Nanobody substitutions against a bacterial YolD-like protein

A glutamate on a loop of the target, cradled by backbone hydrogen bonds from the nanobody's CDR2, is the most distinctive residue of this site. The target is a bacterial YolD-like protein, possibly a single domain of it. Every structure here is a prediction, and every statement about binding is inferred from those structures rather than measured.

Target sequence: MSDRARQFMPFSPLKGYYDLIEKCERIKEPKIELTEDMLEIISQKLNKIEKGIMIKVKYYDVDSYVEIEGMISNIDKIYNNLTVIKTVIKFEDIYDISFV

Starting nanobody: QVQLVESGGGLVQAGGSLRLSCAASGSNASILIMGWYRQAPGKQRELVATIGSLGKTKYADSVKGRFTISRDNAKNTVYLQMNSLKPEDTAVYYCRHVVLGGMTLRHYWGQGTQVTVSS

Here is the predicted structure of the unmutated complex.
Amino acid sequence: MSDRARQFMPFSPLKGYYDLIEKCERIKEPKIELTEDMLEIISQKLNKIEKGIMIKVKYYDVDSYVEIEGMISNIDKIYNNLTVIKTVIKFEDIYDISFV
Amino acid sequence: QVQLVESGGGLVQAGGSLRLSCAASGSNASILIMGWYRQAPGKQRELVATIGSLGKTKYADSVKGRFTISRDNAKNTVYLQMNSLKPEDTAVYYCRHVVLGGMTLRHYWGQGTQVTVSS
């Protein structure tokens, strides 16, 4: 597409301009404040996960929600995170867990 | 274990103000929800206000516009600014924290602080 052609234009400030375009392609959303009832549901689901099962998880990643599906490779109860394939997800950023 | 220490209660005349504080100690877990509840003699404990980790607040209808809840995450402390106090606000006020410890939600309560509003 013409975006690569634009990399060769002397547009000031060119680096910042292309960084902005990349960020705009990712739809930004505010993090949702979970209710106590929603947190209880997530906690119940967290108590059912174990290493080696397949899940689909929706979580807040920097500036938007992302959904990934994969095998749980690690659960860290001390630092409150889980790893899906190679993605480390903090429990506090989880919006929903589904069992595949 | 988490310990909750409440302060700021006391006796005040109607129309006055008080500020309650509740500090949590002894935990490295994330505190997800902080809140205040109250119990008047002969009545059930009722919600006054809650505040989530992102600052979203909820108030009982009876205190809206008069009470303001806030939190200081660095100090693990929740505050309740109580303005335009009425005799009906007389109660023991309890601090509550909801904490995710490992994979389990845990609820911690303070021992309560007396607020008495004289007419």

Numbering is sequential along each chain, with no antibody scheme. The glutamate is target E33. Beyond it, a target helix presents E36, L39, E40, S43, L46 and N47, mostly to CDR3, and target N80, F91 and E92 complete the starting site. Each step makes substitutions in the parent sequence, the best nanobody so far, and is compared with it.

Step 1 is S30T in CDR1, and predicted affinity is essentially unchanged. The serine hydrogen-bonds to target E92, while threonine packs against it instead. The exchange appears to be an even one, and the parent sequence keeps S30.

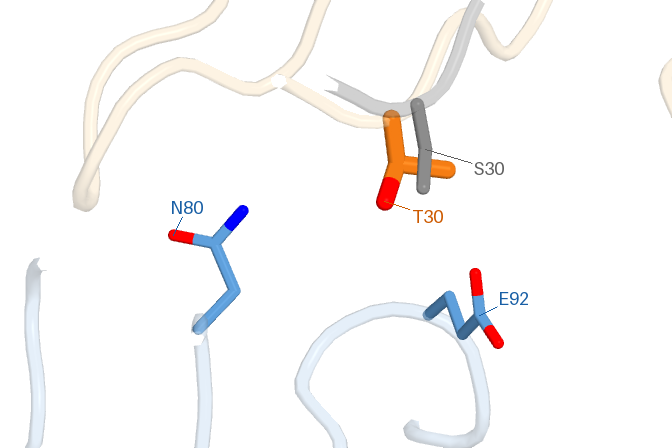
S30T near target N80 and E92, with the old side chain gray, the new one orange and target residues blue. Only one of the repeated predictions is pictured each time, with dashes for its possible hydrogen bonds; a bond that most other predictions lack is treated as absent in the text.

Step 2, L54K in CDR2, underperforms in silico. The leucine lies against target K31 and E33, and its backbone hydrogen-bonds to E33. The lysine variant has no reliable pose, so its contacts are unknown, though a positive charge beside target K31 is a plausible liability. L54 stays.

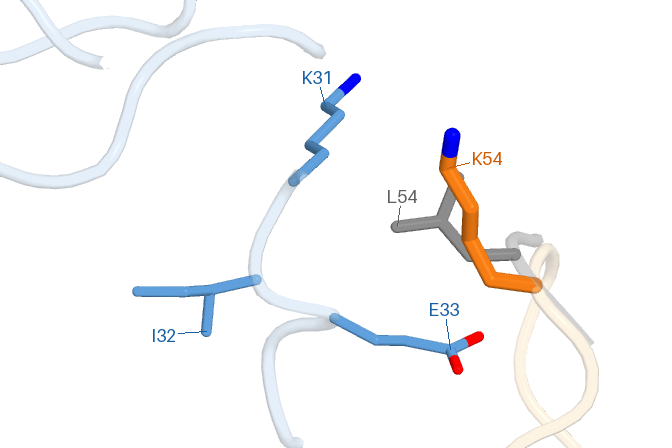
L54K beside target K31, I32 and E33.

Step 3 combines G52L and L54F in CDR2, and predicted binding is far weaker. G52 only grazes target E33, while L54 packs on it, and the variant cannot be placed with confidence. Added bulk may crowd the turn around the glutamate, but either substitution could be responsible. Both are dropped.

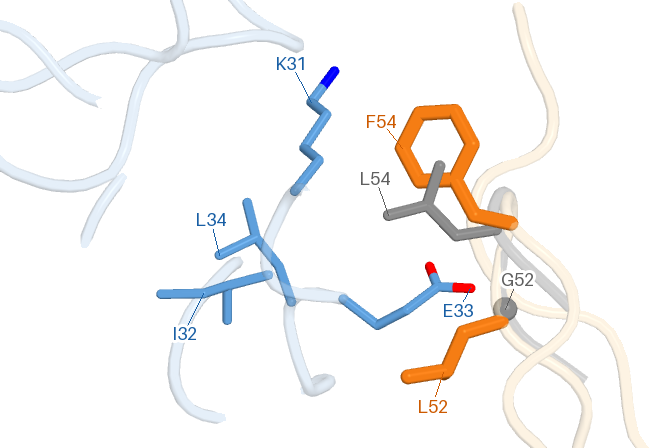
G52L and L54F against the target loop from K31 to L34.

In step 4, L100N in CDR3 is predicted to bind about as well as the parent sequence. Leucine packs on target F91, whereas asparagine finds no lasting partner. Hydrogen bonds from binder S30, G102 and L105 to target E92, N80 and S43, respectively, also disappear. The contacts do not explain why these losses cost so little. L100 is retained.

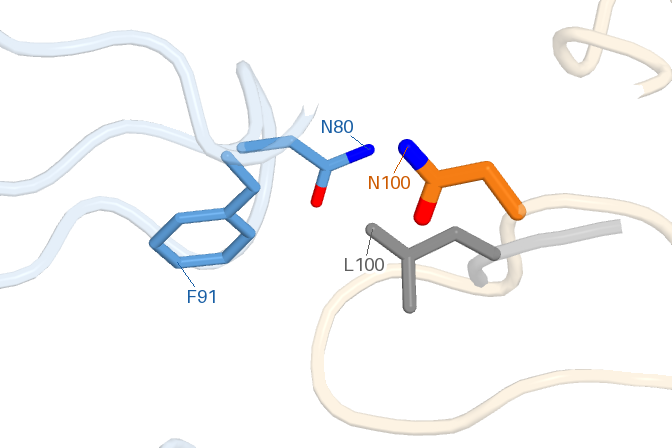
L100N near target N80 and F91.

Step 5 pairs S53Y in CDR2 with L105P in CDR3, and the modelled interaction gets much weaker. S53 bonds to target E33 through both backbone and side chain. L105 packs on target L39 and E40, and its backbone bonds to S43. No trustworthy pose emerges for the variant. Proline lacks a backbone NH and tyrosine is much larger than serine, so either could disrupt the fit. Neither is kept.

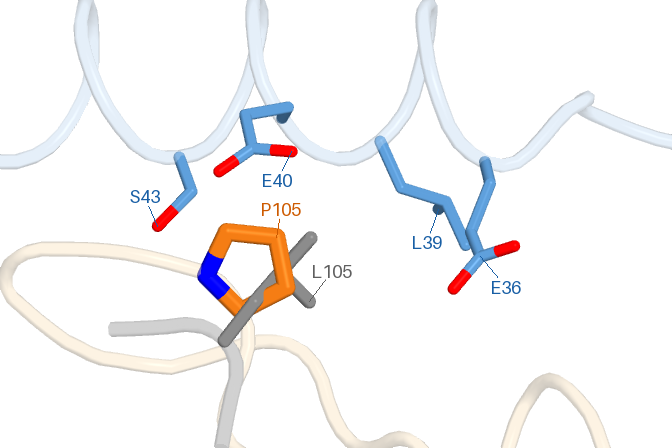
L105P beside target E36, L39, E40 and S43.

Step 6 tests L105F alone, and predicted affinity decreases. Leucine's seat on target L39 and E40 gives way to an uncertain pose. Phenylalanine is also hydrophobic, which suggests that shape matters against this helix. The leucine remains.

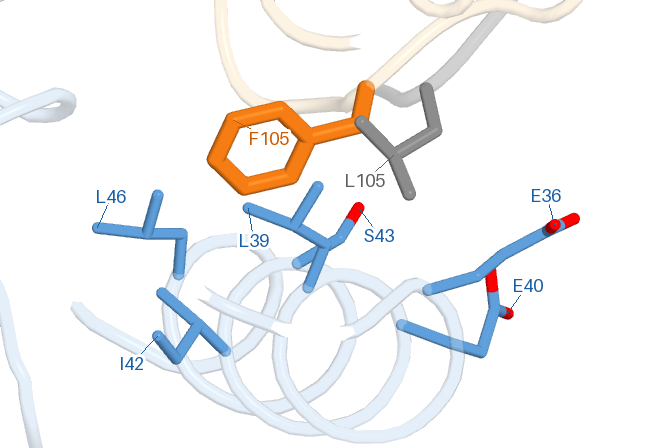
L105F against target helix residues including L39, E40, I42 and S43.

With G55H in CDR2, step 7 leaves predicted binding about where it was. The glycine backbone hydrogen-bonds to target E33, which histidine only brushes. Neighbouring CDR2 bonds may be enough to hold the glutamate. The parent sequence is unchanged.

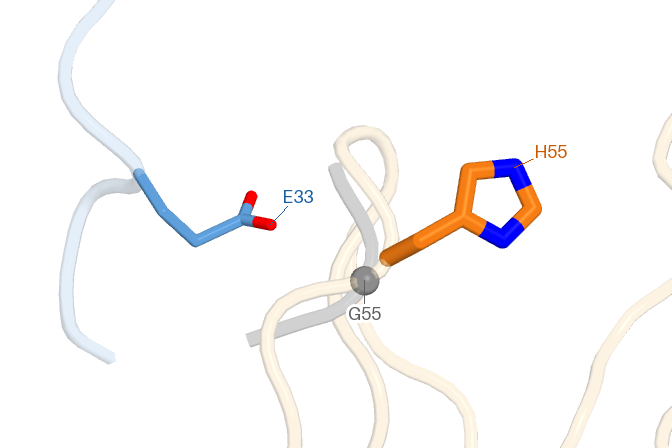
G55H next to target E33.

Step 8, L32F in CDR1, outperforms the parent sequence in silico. Leucine packs on target L39 alone, while phenylalanine also reaches L34 and E92. Binder M103 gains contact with target I49, although binder L100 loses its packing on F91. The broader ring probably fills space that leucine leaves open, and F32 joins the parent sequence.

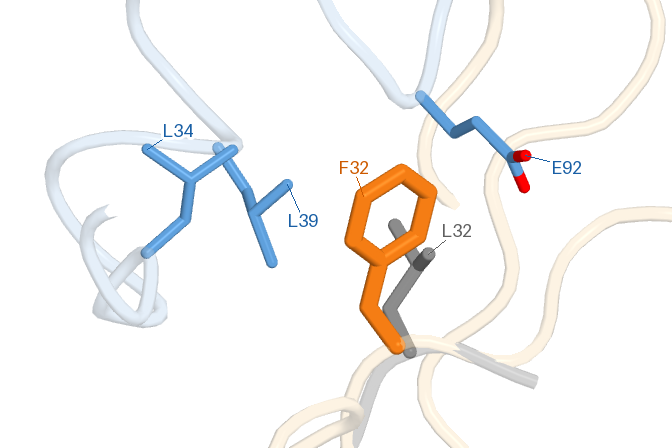
L32F among target L34, L39 and E92.

Step 9 makes M103H in CDR3, which is predicted to bind worse. Methionine packs on target L46, I49, K77 and F91, with backbone hydrogen bonds to S43 and N47. Histidine keeps L46, K77 and the S43 bond, but loses I49 and F91 and merely packs on N47. A shorter, polar ring seems a poor replacement for a flexible chain in this largely hydrophobic pocket. M103 stays.

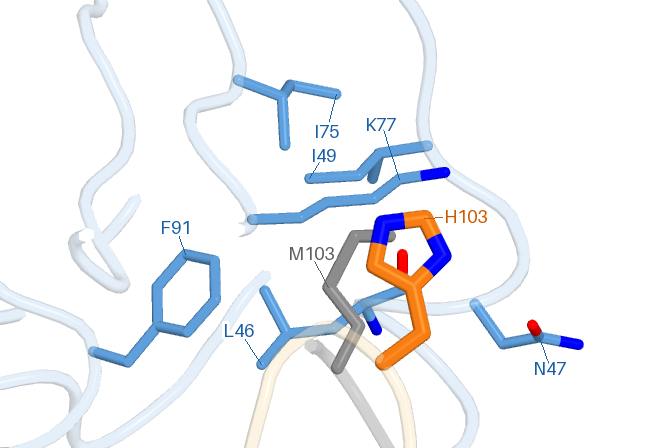
M103H among target L46, N47, I49, I75, K77 and F91.

For step 10, L105Y in CDR3, predicted affinity decreases sharply. Tyrosine keeps leucine's contacts with target L39 and S43 but trades E40 for I42. Binder M103 loses its backbone bonds to target S43 and N47, and binder G102 loses its bond to N80. New packing of binder L100 on target N80 and of M103 on I75 evidently does not compensate. The ring appears to displace CDR3, consistent with the phenylalanine result, and is rejected.

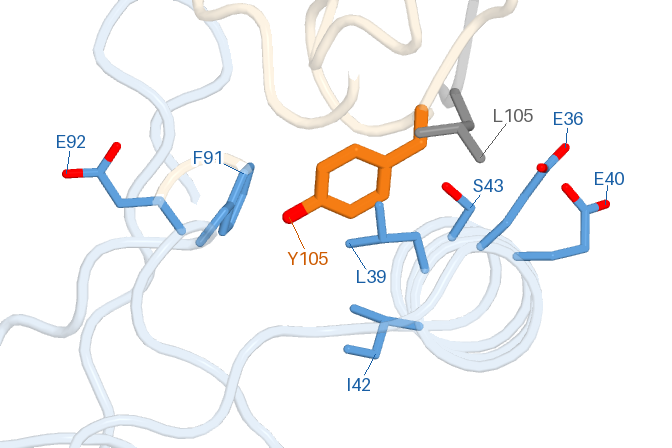
L105Y near target L39, E40, I42 and S43.

Step 11 is S53P in CDR2, and predicted binding is much weaker. Serine's hydrogen bonds to target E33 shrink to a glancing touch. Proline has neither a hydroxyl nor a backbone NH to offer the carboxylate, which probably explains the drop. S53 is kept.

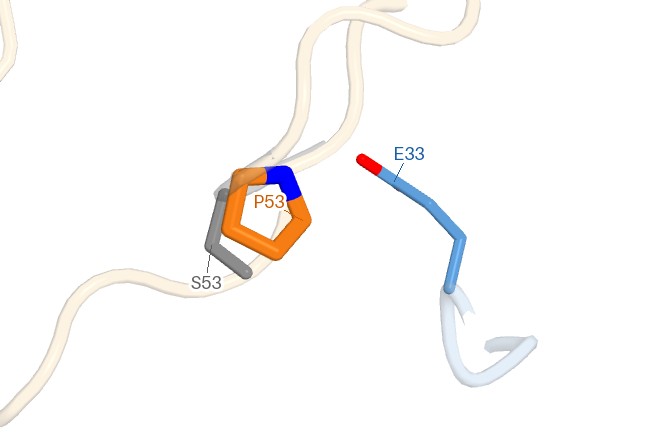
S53P beside target E33.

Step 12, L100E in CDR3, underperforms badly in silico. In the current parent sequence, L100 only skims target S43, L46, N80 and F91, and the glutamate variant has no dependable pose. Since neutral asparagine is tolerated in the starting nanobody, the likely trouble is a negative charge near hydrophobic residues and target E92. The substitution is discarded.

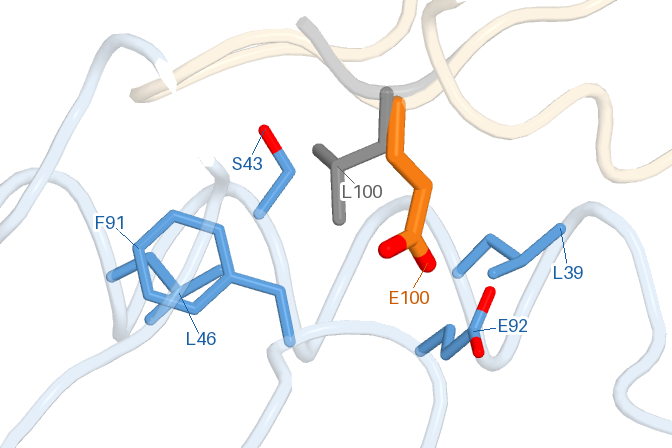
L100E laid onto the earlier design's pose, near target L39, S43, L46, F91 and E92.

Step 13 joins L54S in CDR2 with H107V in CDR3, and the modelled interaction gets weaker. Serine keeps the backbone bond to target E33 and adds a side-chain bond, but gives up leucine's packing on K31, I32 and E33. Binder S53, G55 and K56 each lose a hydrogen bond to E33, while binder L100 and M103 gain packing on target F91 and I75. Position 107 hardly meets target E36 with either residue. A loosened CDR2 is the likelier cause, though the pair is not separated. Neither substitution carries forward.

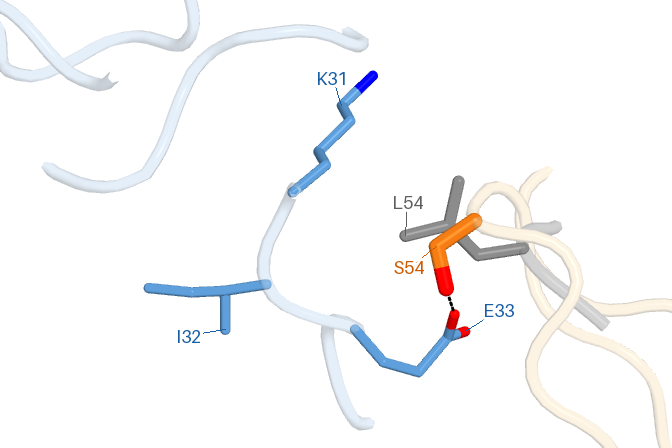
L54S beside target K31, I32 and E33.

Step 14 introduces S30I in CDR1 and S53R in CDR2, and predicted affinity increases. Isoleucine replaces the hydrogen bond to target E92 with packing on N80 and E92. Arginine keeps the backbone bond to target E33, gives up serine's side-chain bond, and forms a salt bridge with E92. Binder L100 packs on target F91 again. The two may cooperate, with arginine becoming the polar partner of E92, but neither can be credited alone. Both enter the parent sequence.

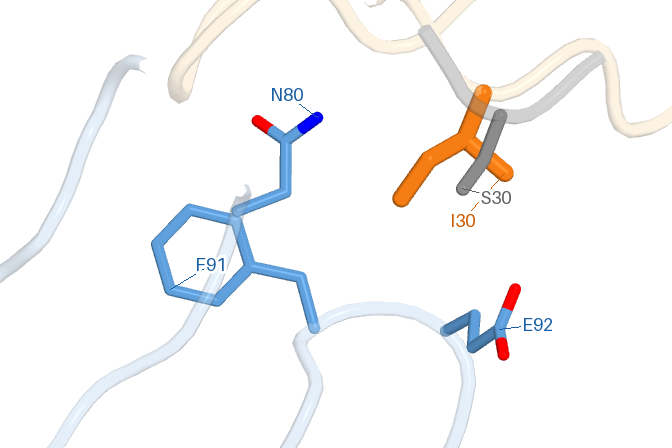
S30I near target N80, F91 and E92.

In step 15, G102D in CDR3 is predicted to bind better. Glycine lightly touches target K77, N80 and F91, and aspartate only K77, while binder N28 gains packing on target I78. Attraction to the lysine could contribute, but no salt bridge appears, so the reason is uncertain. D102 is carried forward.

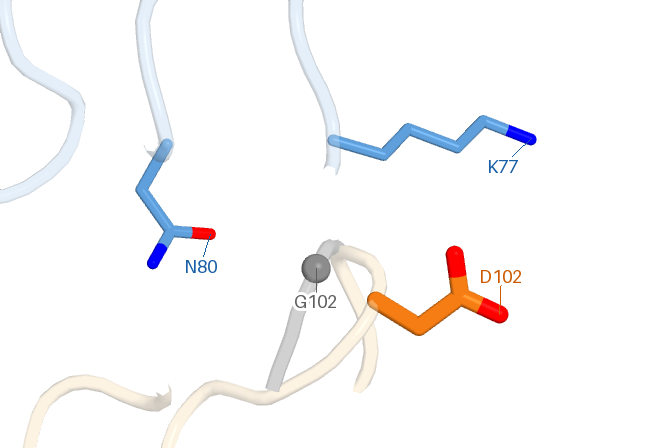
G102D near target K77 and N80.

Step 16 is G101V in CDR3, and the modelled interaction gets stronger. Neither residue makes a persistent target contact. Binder V98 gains packing on target E36, while binder N28 loses hydrogen bonds to target I78 and N80. The contacts give no clear explanation, although valine may restrict a flexible loop. V101 is adopted.

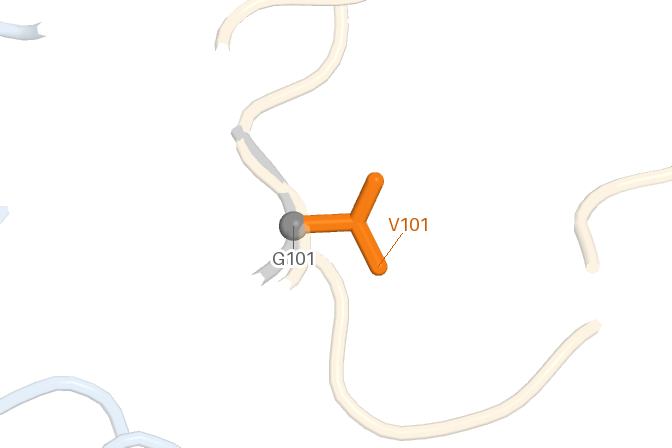
G101V, with no target residue close enough to be drawn.

Step 17 combines N28F in CDR1 with L54V in CDR2, and predicted affinity holds about level. Phenylalanine keeps asparagine's packing on target I78, extends it to Y79 and makes a backbone bond to N80. Valine reproduces leucine's contacts with target K31 and E33. The added contacts bring no net gain, and opposing effects cannot be excluded. The parent sequence stands.

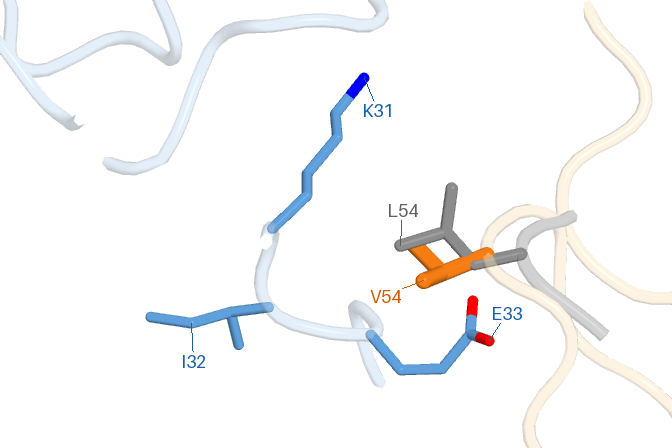
L54V beside target K31, I32 and E33.

The best design is the one from step 16, carrying S30I, L32F, S53R, G101V and G102D. It is predicted to bind far better than the starting nanobody, with a confidently modelled interface.

Final nanobody: QVQLVESGGGLVQAGGSLRLSCAASGSNAIIFIMGWYRQAPGKQRELVATIGRLGKTKYADSVKGRFTISRDNAKNTVYLQMNSLKPEDTAVYYCRHVVLVDMTLRHYWGQGTQVTVSS

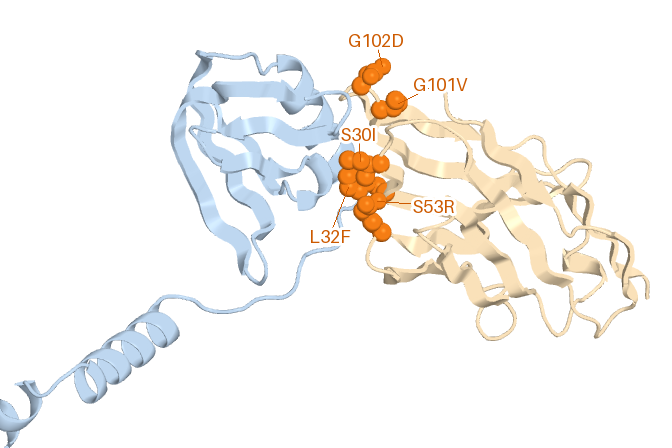
The whole final complex, with the target pale blue, the binder pale orange and side chains that differ from the start as orange spheres.

The predictions favor a binder whose CDR2 backbone, from position 53 to 56, wraps target E33. That means avoiding proline at 53 and keeping an aliphatic residue at 54, leucine or perhaps valine. Lysine there fares worse, as do the pairs containing serine or phenylalanine. Target E92 suits arginine at binder 53 together with isoleucine at 30, and target L39 suits phenylalanine at 32 beside binder I33. Target E36 is met by a salt bridge from binder R96 and a hydrogen bond from H107.

In CDR3, the models favor methionine over histidine at 103, reaching into the pocket of target L46, I49, I75, K77 and F91 while its backbone holds S43 and N47. They favor leucine at 105 against the helix, with no aromatic ring there, and an uncharged residue at 100. Valine at 101 and aspartate at 102 are also preferred to glycine, though neither has much direct contact with the target.